The target is protein TonB from Enterobacterales: MKIPLLLIASLLLSACASSPPDAANIPKQIKRVRPSYPYYALSHHIEGYVRFAFDVDAEGKVSEMRILQSEPRGLFEPYVIAAVSQWRYEKHKPVKDLQMTIRFRLQQDADPAKSTMIF

The starting binder is a nanobody, numbered sequentially along its chain: QVQLVESGGGLVQAGGSLRLACIASGRTSSISTMAWFRQAPGKEREFVAAINVIGGITYYGESVKGRFTISRDNAKNTVYLQMNRLKPEDTAVYFCAATNRIILERDWEKRMKFWGQGTQVTVSS

A model of the two together, with the target as the first chain:
């Protein structure tokens, strides 16, 4: 056994300490519900975002959320929570701390009745 | 560093109503969910109701659905439990609880971080 091989293994352990979550165990999303655009925000031309973390349980449901950041504060979160509560994922792949940002943007459209948010 | 104080418990006849209040103080900006639990003598503590304080989304235990209403006063960091059509089996110590997490599924109790001291509700026949 040569000491240089053990030093290389130690460097690999350091890389593991900085590694992102294991992407191979991320469940596939089966059902996605888009948040509604808040009427107050739509009518006042307010855009924003919500960044959040969430957990998926073994039954493929979102079991918990944590709001990480939002702008403006207090406006979009209820609509994001309502939508995310209806999301469904692949069963038997529970995972914690998935992160997502949902952006609320007003996009110019040829049909004025189709003001929509962009995911 | 959140304190929860319940009030409004007491003795009431079956069919009557009570309104519990839970006032949060301290670092309340970290609270995302407030909930009520109850524990009858000789039984495990059970989930009663919860409210997400950001969006007002409510959840109820099956035994109280349609009879109890959880609500929040946004200005006062206060959550209420309106209990209507009370039954003797509603007799319990009622606890307020809170967490910094938005809970969407079961396992409410283990996710709570802060607990009140409880208030007695007694429903006589």

Every structure described here, and every gain or loss, is a computed estimate rather than a measurement.

The first design puts leucine in place of Ile57 in the binder's CDR2, and it ranks better than the start. Isoleucine rests against Ile81 and Ala82 on a target helix, whereas leucine only grazes the target's Ile81 and Ser85. The binder's Ile54 also loses contact with the target's Glu77. These lighter contacts do not explain the gain, but Leu57 joins the running best.

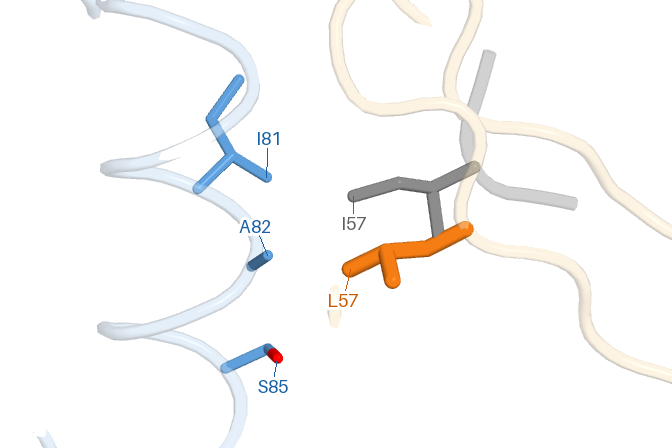
Leucine (orange) in place of the binder's Ile57 (gray), with target residues Ile81, Ala82 and Ser85 in blue. Dashes in these pictures mark polar contacts in a single prediction; the text follows the consensus of the predictions, so the two can differ.

Two swaps in CDR3, lysine in place of Arg101 and histidine in place of Leu104, are predicted to be very damaging. Arg101 forms a salt bridge with the target's Glu64. Leu104 lies against the target's Val62, Met65 and Ser85, and its backbone hydrogen-bonds to Ser63. The variant cannot be placed reliably on the target. A polar ring may suit that largely greasy patch poorly, though the shorter reach of lysine could also matter.

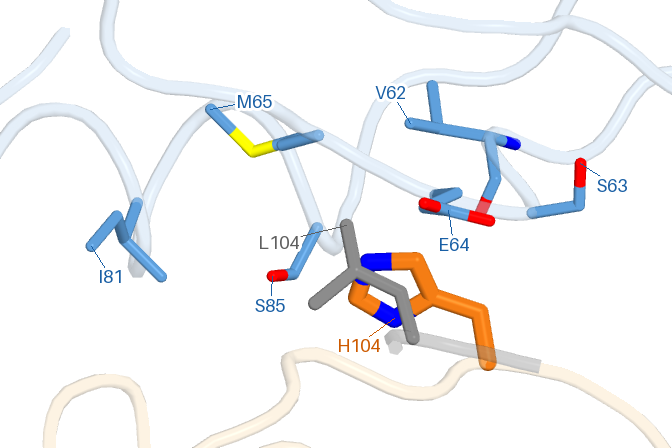
Histidine in place of Leu104, with target residues Val62, Ser63, Glu64, Met65, Ile81 and Ser85.

With phenylalanine in place of Ile54 in CDR2 and glycine in place of Leu104, the next design ranks far worse. Ile54 leans on the target's Ile81, where an aromatic ring might be too bulky. Glycine removes the side chain that covers the target's Val62 and Met65, and it probably loosens the loop. No dependable binding mode emerges, and the two effects cannot be separated.

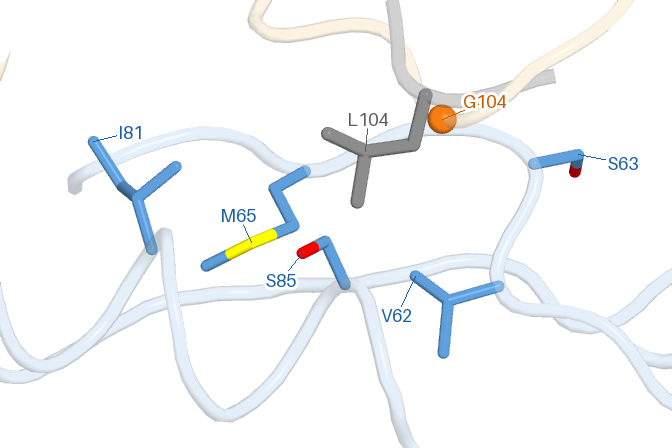
Glycine in place of Leu104, with target residues Val62, Ser63, Met65, Ile81 and Ser85.

Glutamate in place of Arg111, in CDR3, is expected to hurt. Arginine makes a salt bridge with the target's Glu64 and a hydrogen bond to the backbone of Ser63, while glutamate keeps no lasting contact. The binder's Ile103 now touches Glu64, but its Glu105 loses a backbone hydrogen bond to Ser63. The likely cause of the drop is that an attraction to Glu64 has become a repulsion.

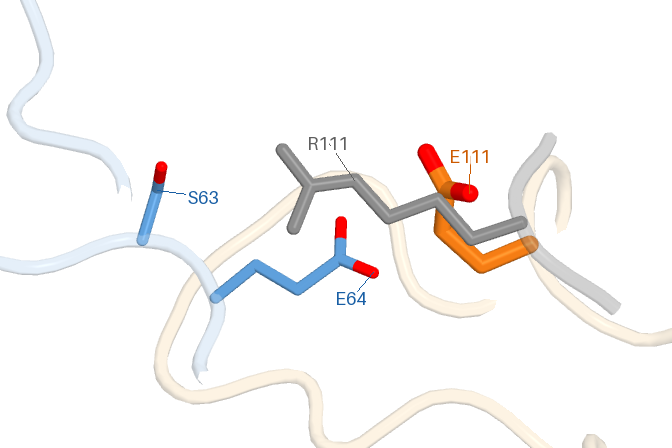
Glutamate in place of Arg111, with target residues Ser63 and Glu64.

Isoleucine in place of Leu104, combined with tyrosine in place of Arg106 in CDR3, ranks much worse than the running best. Arg106 sits at the edge of the interface, brushing the target's acidic Asp57 and Glu59, and tyrosine removes its charge. Isoleucine stays hydrophobic but branches closer to the backbone than leucine. Either could matter, and the modelled complex is too uncertain to show new contacts.

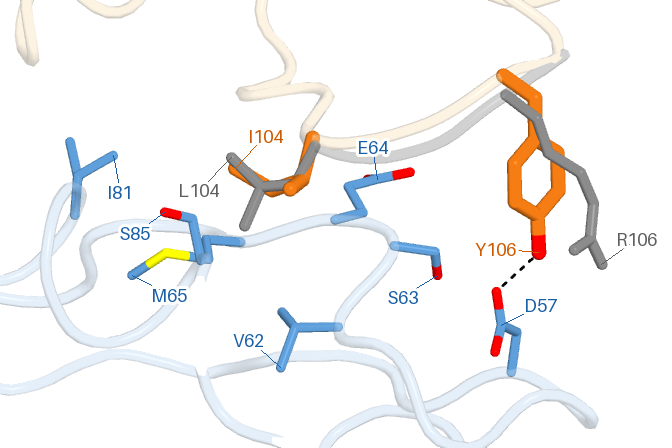
Isoleucine in place of Leu104 and tyrosine in place of Arg106, with target residues including Asp57, Val62, Met65 and Ser85.

Lysine in place of Arg111 is predicted to be advantageous. It keeps the salt bridge with the target's Glu64 and gives up the hydrogen bond to the backbone of Ser63. Together with the glutamate result, this suggests that positive charge is what counts here, although the contacts do not show why lysine beats arginine. Lys111 is carried forward.

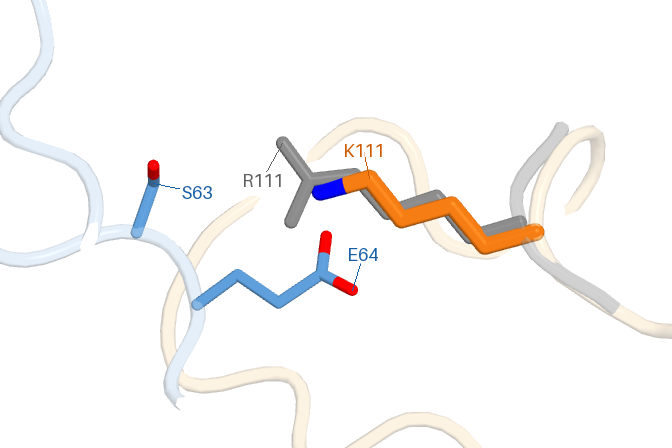
Lysine in place of Arg111, with target residues Ser63 and Glu64.

In CDR2, serine in place of Asn52 and lysine in place of Gly55 are together expected to hurt badly. Both original residues skim the target helix, Asn52 at Ile81 and Gly55 at Pro78. The variant has no trustworthy placement. A long, charged lysine may be hard to fit against that nonpolar surface, or Asn52 may help to shape the loop.

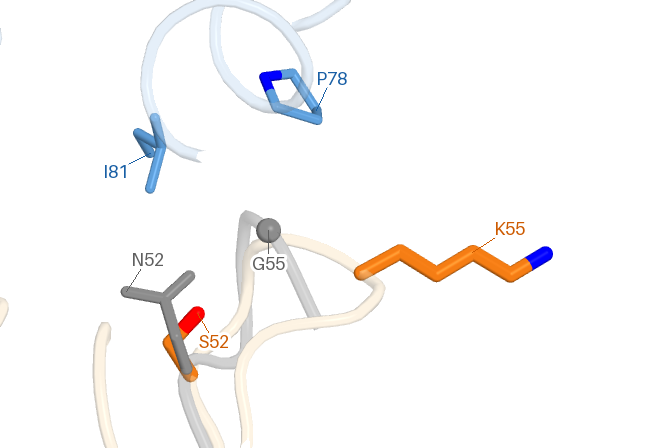
Serine in place of Asn52 and lysine in place of Gly55, overlaid on the earlier design's pose, with target residues Pro78 and Ile81.

A single swap, valine in place of Leu104, ranks far worse. Valine touches the same target residues, Val62, Ser63, Met65 and Ser85, and keeps the backbone hydrogen bond to Ser63, so the contacts alone do not account for the loss. Being one carbon smaller and branched next to the backbone, it plausibly fills the site less well. Touching the same neighbors need not mean fitting them equally.

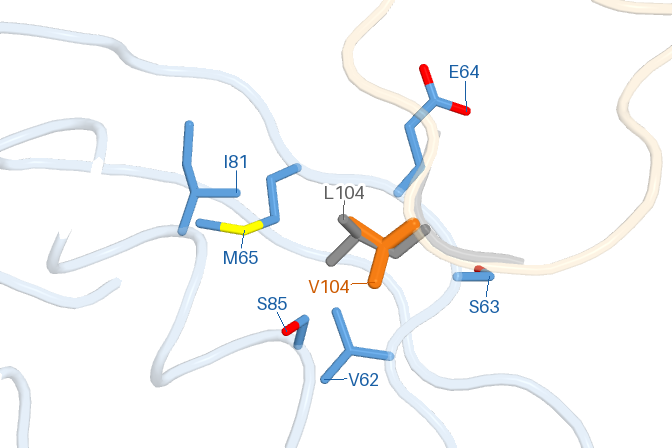
Valine in place of Leu104, with target residues Val62, Ser63, Glu64, Met65, Ile81 and Ser85.

The next design has proline in place of Ile102 and tyrosine in place of Glu105, both in CDR3, and is predicted to be severely damaging. Ile102 nestles among the target's Met65, Ile67 and Ile81 and shares a backbone hydrogen bond with Met65. Glu105 lies along the target's Lys61 and Ser63, with a backbone bond to the latter. The prediction finds no convincing arrangement for the variant. Proline lacks an amide hydrogen and could disrupt pairing with the target strand, but tyrosine may share the blame.

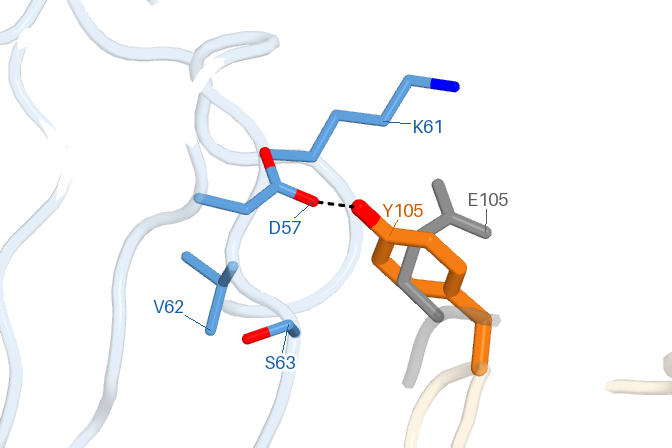
Tyrosine in place of Glu105, with target residues Asp57, Lys61, Val62 and Ser63.

Proline in place of Leu57, along with lysine in place of Ile102, also ranks far worse. Leu57 makes only glancing contact with the target helix, yet proline could distort the backbone around it. Lysine would bring a charge into the hydrophobic cluster of the target's Met65, Ile67 and Ile81. Both explanations are tentative, since the variant's position on the target is unresolved.

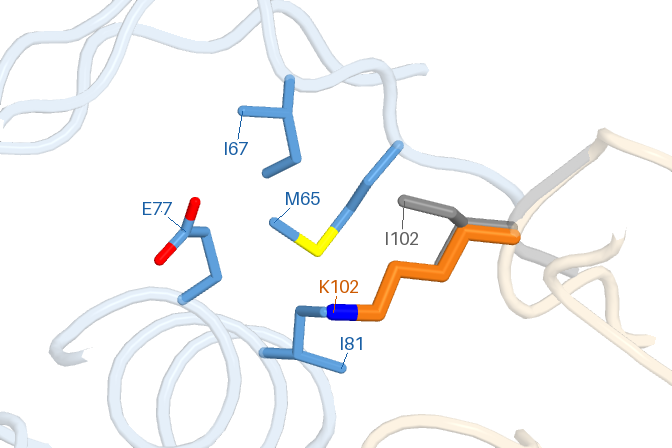
Lysine in place of Ile102, overlaid on the earlier design's pose, with target residues Met65, Ile67, Glu77 and Ile81.

Leucine in place of Val53 in CDR2, paired with asparagine in place of Glu105, is expected to help. Neither residue at position 53 makes persistent contact with the target. Asn105 stays against the target's Lys61 and Ser63 and gains a hydrogen bond to Asp57, though the backbone bond to Ser63 drops out and the binder's Leu104 loses its side-on contact with that serine. In the starting design, Glu105 lies close to the like charge of Asp57, so a neutral hydrogen-bond donor may be a better neighbor. An indirect effect of Leu53 remains possible, and both swaps enter the running best.

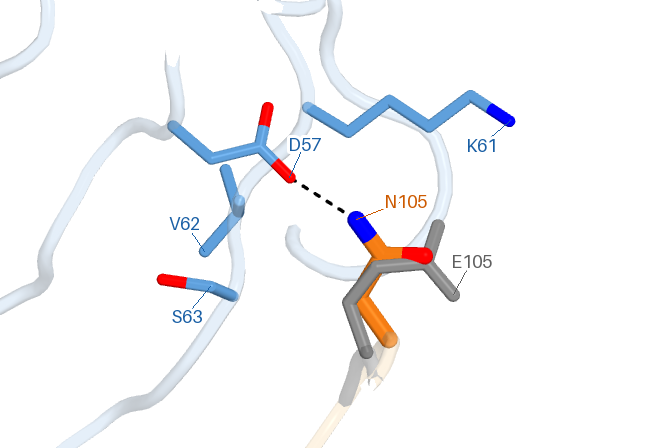
Asparagine in place of Glu105, with target residues Asp57, Lys61, Val62 and Ser63.

Aspartate in place of Asn52 ranks worse. The two side chains are nearly the same shape, and each just reaches the target's Ile81, so the contacts offer no explanation. A negative charge may be unwelcome beside that hydrophobic residue.

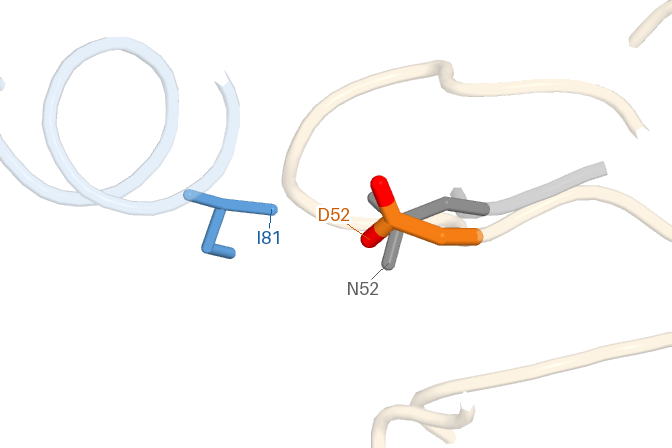
Aspartate in place of Asn52, with target residue Ile81.

A design with isoleucine in place of Arg101 and phenylalanine in place of Arg106 is predicted to be highly damaging. Ile101 touches the target's Glu64 and Arg66 but cannot make the salt bridge to Glu64. Arg106 bridges to the target's Asp57 and Glu59 in the running best, whereas phenylalanine holds no contact. The binder's Leu104 regains contact with the target's Ser63, and Asn105 gains a backbone bond to it. Lost charge pairing probably outweighs these gains, though the share of each swap is unknown.

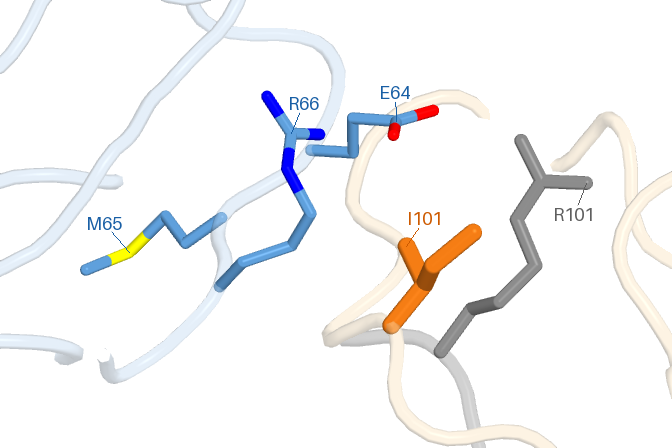
Isoleucine in place of Arg101, with target residues Glu64, Met65 and Arg66.

With alanine in place of Gly55 and glycine in place of Arg106, the design ranks better, and both swaps are kept. Where Gly55 only skims the target's Pro78, alanine settles against both Pro78 and Ile81, suggesting that its methyl group fills a small gap. Gly106 abandons the salt bridges to the target's Asp57 and Glu59, and the binder's Asn105 trades its packing against Ser63 for a backbone hydrogen bond. Neither swap can claim the gain alone. Still, those bridges appear dispensable, which hints that the previous design suffered more from losing Arg101 or from adding a bulky ring.

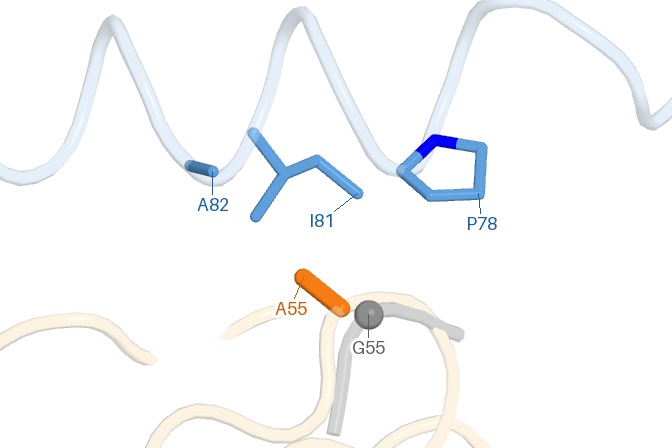
Alanine in place of Gly55, with target residues Pro78, Ile81 and Ala82.

Aspartate in place of Ile54, together with isoleucine in place of Leu104, is expected to hurt. Ile54 spans the target's Glu77, Pro78 and Ile81, while aspartate keeps only Ile81 and puts a negative charge near Glu77. Ile104 retains most of leucine's contacts and its backbone bond, but it loses the target's Val84 and picks up Ser63. The binder's Asn105 also loses its hydrogen bond to the target's Asp57. Poorer hydrophobic coverage at either position could explain the drop.

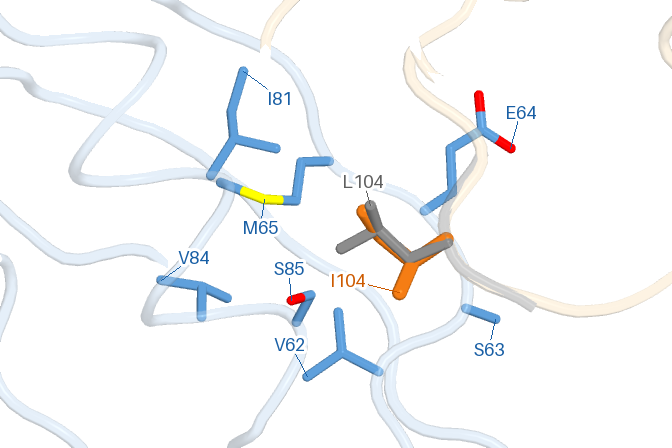
Isoleucine in place of Leu104, with target residues including Val62, Ser63, Met65, Val84 and Ser85.

The best design overall carries Leu53, Ala55, Leu57, Asn105, Gly106 and Lys111. It ranks far better than the start, and its interface is predicted with confidence.

Its sequence is: QVQLVESGGGLVQAGGSLRLACIASGRTSSISTMAWFRQAPGKEREFVAAINLIAGLTYYGESVKGRFTISRDNAKNTVYLQMNRLKPEDTAVYFCAATNRIILNGDWEKKMKFWGQGTQVTVSS

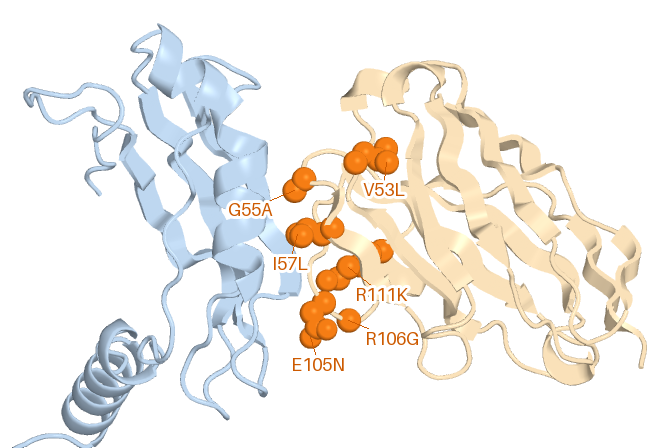
The final complex, with the target in pale blue, the binder in pale orange and the side chains that differ from the start as orange spheres.

On this target, the predictions favor a CDR3 that pairs with the exposed strand, with backbone hydrogen bonds from binder position 102 to Met65 and from positions 104 and 105 to Ser63. Hydrophobic side chains anchor that pairing: isoleucine at 102 against the target's Met65, Ile67 and Ile81, and leucine at 104 against its Val62, Met65, Val84 and Ser85. Every design that replaces either ranks worse, although only valine at 104 is tested alone.

Around this core, the predictions favor arginine at 101 and lysine at 111 facing the target's Glu64, and a neutral hydrogen-bond donor at 105 beside its Asp57. Position 106 needs no charge. In CDR2, they favor isoleucine at 54 and a small alanine at 55 against the target's Pro78 and Ile81, with leucine preferred at 57 for reasons the contacts leave open. The clearest things to avoid are acidic side chains at 52 and 111 and a smaller side chain at 104. Paired swaps also caution against proline or lysine at 102, charges at 54 and 55, and aromatic rings at 106.